The target is a bZIP transcription factor from Prochlorococcus marinus, or possibly one domain of it, and the binder is a nanobody.

Target sequence: MKESVVEINEELSCVGQSLRAVAANLSDIKSNIKPGNWRAFLKSGAINCSERFAIDLVSAYTNWLGGSDIDDNMLASLTPRSLALMGSKGVTDKERQKVFEAVENGERMTEATVRTLVKGKKKKANKVSQKSESEKIKSLKEKIETYKKVINNLQDENKKLSKLLSNREKIDSLV

Starting nanobody: DVQLQASGGGSVQAGGSLRLSCVASQNISSLHEIGWYRQVPGSQRERVALIWNGKIEYAGSVEGRFTISRDNAKNSIYLQMNNLKPEDSAVYYCRALLRRLYWGQGTQVTVSS

Predicted structure:
Amino acid sequence: MKESVVEINEELSCVGQSLRAVAANLSDIKSNIKPGNWRAFLKSGAINCSERFAIDLVSAYTNWLGGSDIDDNMLASLTPRSLALMGSKGVTDKERQKVFEAVENGERMTEATVRTLVKGKKKKANKVSQKSESEKIKSLKEKIETYKKVINNLQDENKKLSKLLSNREKIDSLV
Amino acid sequence: DVQLQASGGGSVQAGGSLRLSCVASQNISSLHEIGWYRQVPGSQRERVALIWNGKIEYAGSVEGRFTISRDNAKNSIYLQMNNLKPEDSAVYYCRALLRRLYWGQGTQVTVSS
């Protein structure tokens, strides 16, 4: 049981590292695109991810995640939408720390819970689940599989973007 | 892939100084983040100094004593460590963020009391 938890936590760290890198790369790509063309670029198929996924990660990176010292396992435990909410107007390091502490205590982090914690409404920790370690491992494995699929697709598209930069005429109309 | 080569570690008495260097295999101005981390055996790596978005950030324990700098022409960053203390003893690593996180090999810093 404890060895399985260690293995899952190592996998979550790898996911977190990939999300951080994807967020940074998406932010850099957006910065090189003409204002107003970001959504058209996302719809072009140059990046194989949803518009919301890309927008949320760019928002998170720009507003707080870039340069942050957040633990990779912690990053992997949060959705891109939750990460974007943690960078909303008025959210400080104190509010983000409340989210980190809730995750460490085993609380299930829905978008609604994250919004409550970062928008100044205190949510009692009585939502801390008393799930067994087995149930926690199952839930984490499901999250890992979902993110692995998205990350693999984005990594493949990053390779395609590198090739497309040498073929500028297809992309230049959007920049 | 980004390759990072760190150097400049060594032994020094408390109050002394060392300068660490990290050479990147490509233009460091294209990196999203680059900086220094350190690790004491049995602990996780901790951030020491980071260059990100035109800003420099330091760990509180080293602020005022350590200075990170860069030389884009040499694809290098440096860590000037002054007024070293025994608790600064660690393996120091260079880290960069581009397509993923990249780590250099460590360089040992040992501060004698």

Numbering runs sequentially along each chain and follows no antibody scheme. The site on the target combines helical residues, including Arg20, Ala21, Ala24, Asn25 and Tyr61, with two loop segments, Gly16 to Ser18 and Leu65 to Asp72.

All structures and binding outcomes described here are computed rather than measured. Each trial modifies the reference, the best design so far, which is initially the starting nanobody. Substitutions carry forward only when a variant improves on it.

## Trial 1: L50D

Introducing L50D into the reference loosens its predicted grip on the target. In CDR2, the binder's Leu50 rests against target Gly67, whereas the variant cannot be placed with confidence. Aspartate probably suits this position poorly because it trades nonpolar surface for a charge that is costly to bury.

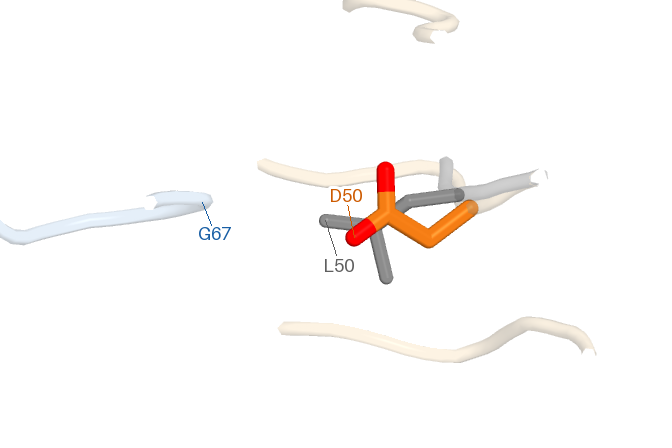
L50D beside target Gly67, with the old side chain in gray, the new one in orange and the target in blue. Here and below, any dashes link polar atoms that lie close in one sampled model; only those that persist from model to model count as bonds in the text.

## Trial 2: E33F+L101I

E33F+L101I weakens predicted affinity. In CDR1, the binder's Glu33 hydrogen-bonds to target Tyr61 and the Gly67 backbone, while Leu101 in CDR3 lies against target Gln17. The variant has no reliable pose. A phenylalanine side chain cannot supply those hydrogen bonds, although either substitution could be responsible.

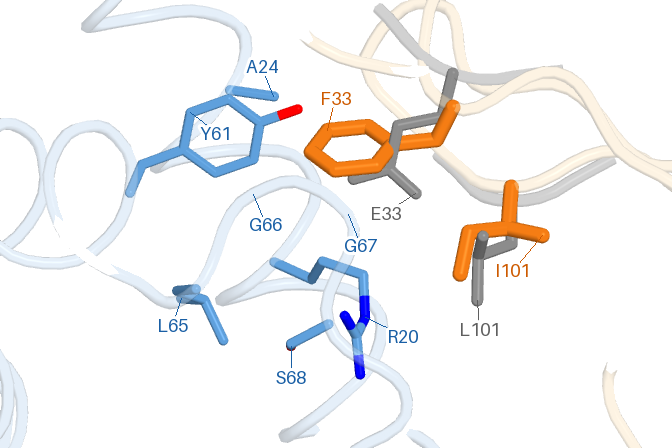
E33F+L101I, with target residues including Arg20, Tyr61 and Gly67.

## Trial 3: W52N+L97S

The W52N+L97S variant is predicted to engage the target less strongly than the reference. The binder's Trp52 covers target Gly66 and Gly67, and its Leu97 meets the target helix at Arg20, Ala21 and Ala24. Smaller polar residues plausibly give up packing on both surfaces, though the variant's placement is uncertain.

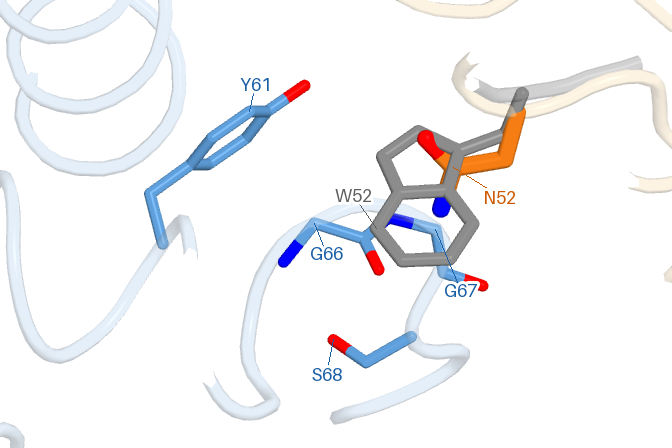
W52N near target Tyr61 and Gly66 to Ser68.

## Trial 4: H32I+L50S

Against the reference, H32I+L50S is the weaker binder in the model. The binder's His32 touches target Ala24, Asn25 and Asp28 and hydrogen-bonds to Asn25. Isoleucine has no polar side-chain group, and serine at position 50 offers less surface to target Gly67. Both may matter, but no dependable pose is available to confirm this.

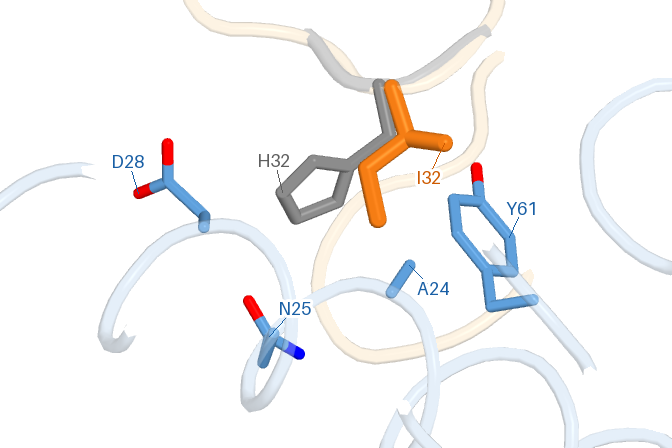
H32I with target Ala24, Asn25, Asp28 and Tyr61.

## Trial 5: E57D+L97Y

Adding E57D+L97Y leaves the predicted grip about the same. The binder's Glu57 only grazes target Gly67, and Asp57 finds no consistent partner. Its new Tyr97 retains packing with target Arg20 and Ala21 and hydrogen-bonds to Asp72 and the Gln17 backbone.

The pose shifts: binder Glu33 gains a salt bridge to target Arg20 and packing with Tyr61 and Gly66, while binder Arg47 leaves target Asp69. Gains and losses apparently balance, and neither substitution is kept.

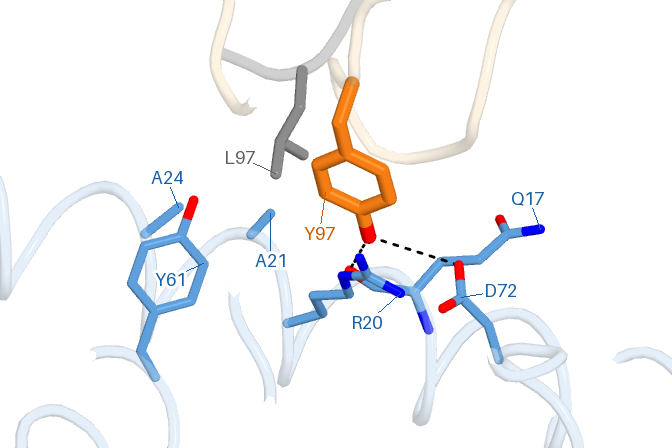
L97Y among target residues including Gln17, Arg20, Ala21 and Asp72.

## Trial 6: H32Y+W52R

H32Y+W52R lowers computed affinity. Tyrosine may be too long to reproduce the histidine's bond to target Asn25, and arginine puts a flexible, charged chain where a flat ring lay on the target's glycines. With the variant's pose unresolved, both explanations remain tentative.

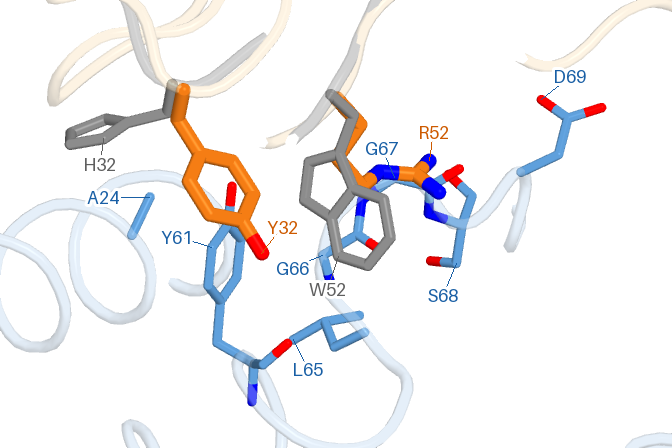
H32Y+W52R with target Ala24, Tyr61 and Leu65 to Asp69.

## Trial 7: L97G

The L97G variant is expected to bind less strongly than the reference. It removes the side chain that meets target Arg20, Ala21 and Ala24, and no clear pose emerges. Lost packing, a more flexible CDR3, or both could account for the decline.

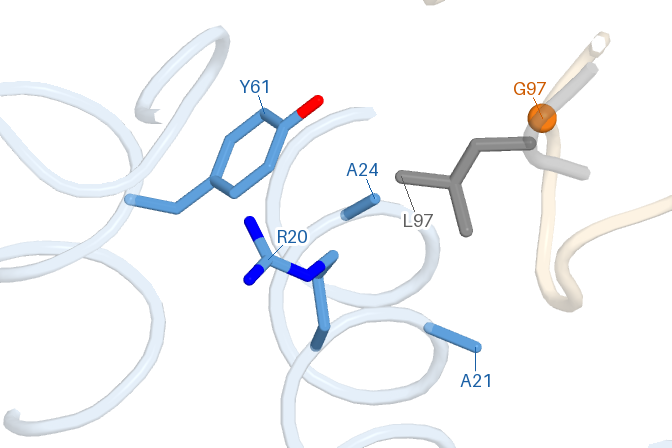
L97G facing target Arg20, Ala21, Ala24 and Tyr61.

## Trial 8: L101F

Compared with the reference, L101F is predicted to bind more tightly. Where leucine simply touched target Gln17, the binder's Phe101 bonds to it through the main chain and lies against target Arg20, a reasonable partner for an aromatic ring.

Binder Glu33 gains a salt bridge to that arginine and packing with target Tyr61 and Gly66, while the binder's positively charged Arg95 is no longer close to the arginine. These changes seem to outweigh the lost contact between binder Arg47 and target Asp69. The variant becomes the reference.

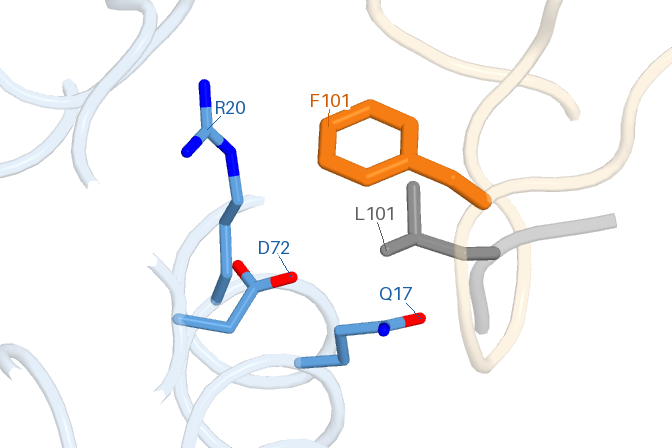
L101F with target Gln17, Arg20 and Asp72.

## Trial 9: W52M+L98Y

Placing W52M+L98Y on the new reference greatly loosens its modelled grip. The binder's Trp52 covers target Gly66 and Gly67, while its Leu98 only brushes target Ala21. Losing one ring while adding another may disturb this fit, but the variant cannot be positioned reliably and neither substitution can be singled out.

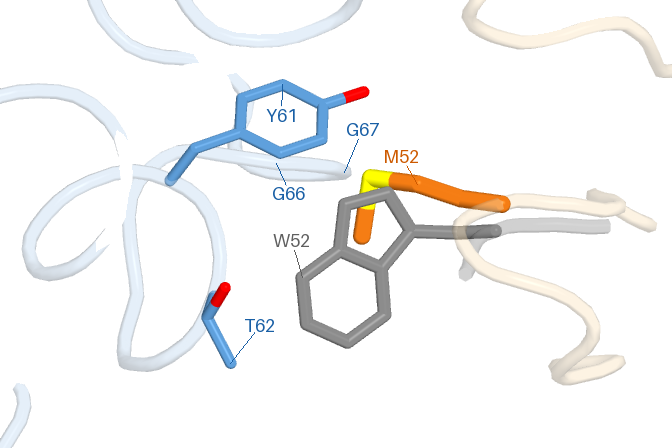
W52M near target Tyr61, Thr62, Gly66 and Gly67.

## Trial 10: L98Y+F101Q

L98Y+F101Q leaves predicted affinity essentially as it is. The backbone of binder Tyr98 bonds to target Asn25, and binder Gln101 exchanges the phenylalanine's contacts for a hydrogen bond to target Asp72. The surrounding changes seen with L101F reverse, while binder Trp52 gains a bond to target Tyr61. The exchange appears even, and the reference stands.

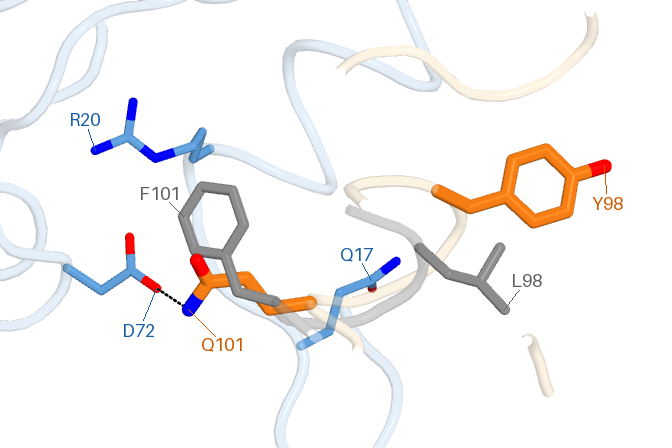
L98Y+F101Q with target Gln17, Arg20 and Asp72.

## Trial 11: I28V+F101Q

The I28V+F101Q variant engages the target far less strongly in the model. The binder's Ile28 has no stable target contact, whereas its Phe101 meets target Gln17 and Arg20, and the variant's pose is uncertain. The contacts do not explain the difference from the previous trial, although Ile28 might support the shape of CDR1.

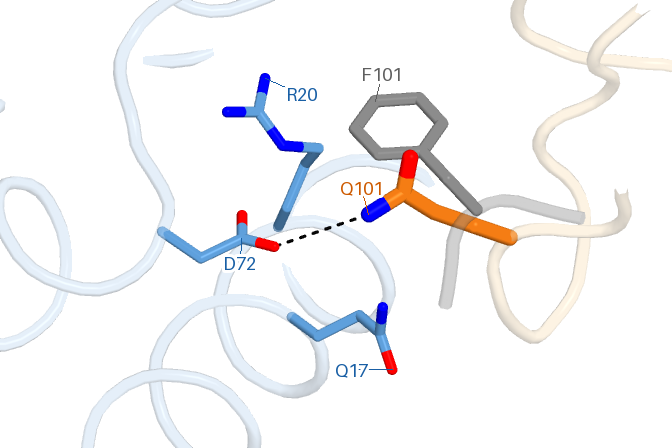
F101Q beside target Gln17, Arg20 and Asp72.

## Trial 12: R100F

The R100F variant and the reference are predicted to bind about equally. In CDR3, Arg100 touches target Gln17, and phenylalanine extends this contact to Gly16 and Ser18. The binder's neighbouring Phe101 loses its backbone bond to target Gln17, which may cancel the gain. The reference is unchanged.

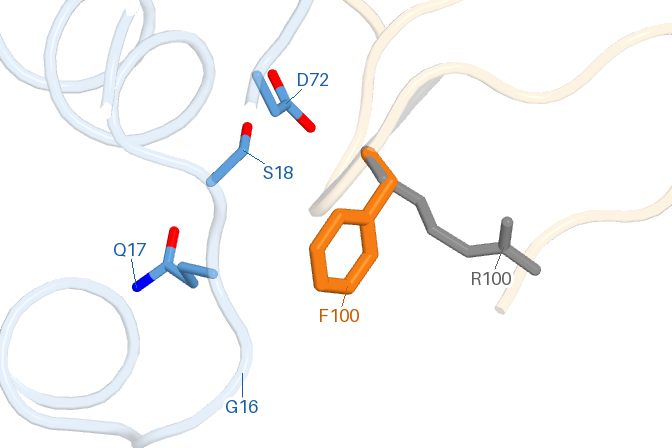
R100F with target Gly16 to Ser18 and Asp72.

## Trial 13: R100F+F101Q

Grafting R100F+F101Q onto the reference greatly improves its predicted grip. The pose shifts, and binder Phe100 spans target Gly16, Gln17, Ser18 and Asp72. Binder position 101 leaves target Gln17 and Arg20 for the acidic loop, where glutamine bonds to the Asp69 and Ile70 backbones and, through its own backbone, to Asp72.

The framework also participates: Tyr37 bonds to the backbone of target Gly67, and Arg45 forms a salt bridge with target Asp69. Binder Glu33 gives up its salt bridge to target Arg20, and some CDR1 packing is lost. Neither substitution brought a gain in earlier variants, so the two probably cooperate. Both carry forward.

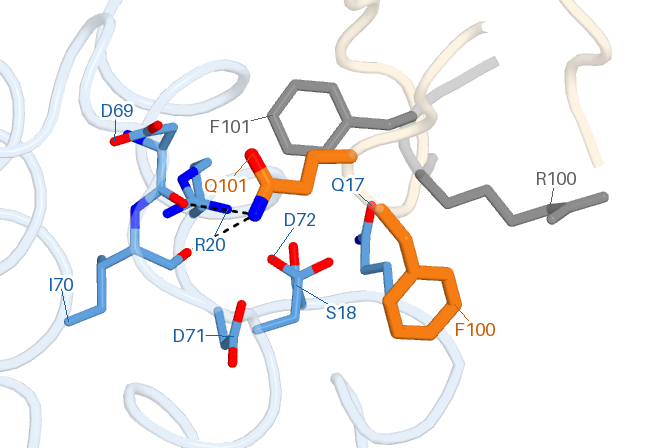
R100F+F101Q with target Gln17, Ser18, Arg20 and Asp69 to Asp72.

## Trial 14: R99P+Q101E

R99P+Q101E sharply weakens computed affinity. The binder's Arg99 bonds to the backbone of target Gly16 and uses its own main chain to bond to target Ser18. Proline lacks an amide hydrogen and could disrupt that pairing, while glutamate at position 101 may be repelled by target Asp69 and Asp72. No trustworthy pose distinguishes these possibilities.

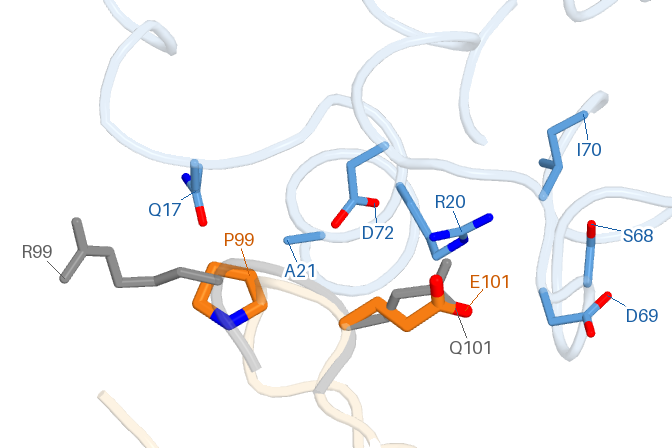
R99P+Q101E with target residues including Gln17, Asp69, Ile70 and Asp72.

## Trial 15: W52M+L97V

The W52M+L97V variant is predicted to engage the target more strongly, and becomes the reference. Like the residues they replace, binder Met52 rests on target Tyr61 and Gly66, and binder Val97 on target Arg20, so the contacts do not explain the gain. W52M accompanied a large loss in trial 9, but both its partner substitution and the reference pose differ here.

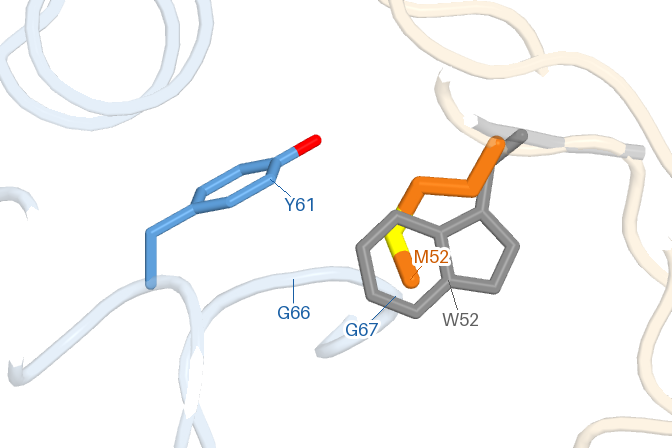
W52M with target Tyr61, Gly66 and Gly67.

## Trial 16: R95F+F100I

Set against the reference, R95F+F100I binds far more weakly in the model. Although near the like charge of target Arg20, binder Arg95 bonds to the target's Ser68 backbone and touches Asp69. Phenylalanine cannot fill that polar role, and isoleucine at position 100 probably covers less of the target loops than the ring does. The variant's placement is unresolved, and neither substitution is kept.

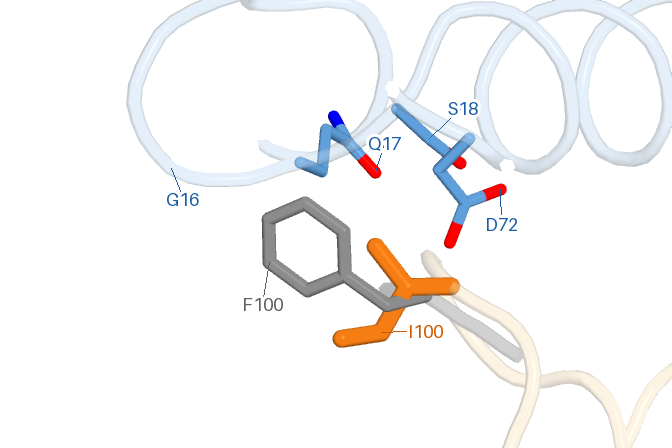
F100I near target Gly16 to Ser18 and Asp72.

## The resulting design

The best design comes from trial 15 and carries W52M+L97V+R100F+L101Q relative to the start. Its interface is confidently modelled, and its predicted binding is far stronger than that of the starting nanobody.

Final nanobody: DVQLQASGGGSVQAGGSLRLSCVASQNISSLHEIGWYRQVPGSQRERVALIMNGKIEYAGSVEGRFTISRDNAKNSIYLQMNNLKPEDSAVYYCRAVLRFQYWGQGTQVTVSS

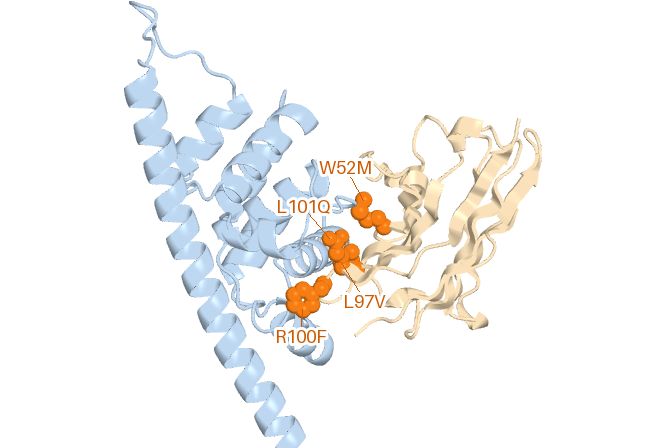
The final complex, with the target in pale blue, the binder in pale orange and the substituted side chains as orange spheres.

The predictions favor a CDR3 that reaches both target loops: a main chain at position 99 free to bond to target Ser18, an aromatic ring at 100 over target Gly16 to Ser18, and, together with that ring, a neutral glutamine at 101 against the acidic loop. Binder Tyr37, Arg45 and Arg95 supply polar and positive partners around target Asp69, while binder His32 and Glu33 hydrogen-bond to target Asn25 and Tyr61, respectively. In this pose, moderately sized hydrophobic residues suit binder positions 50, 52 and 97.

The predictions disfavor aspartate at 50 and glycine at 97. On the less direct evidence of paired substitutions, they also argue against nonpolar residues at 32, 33 or 95, asparagine or arginine at 52, proline at 99, isoleucine at 100 and a negative charge at 101.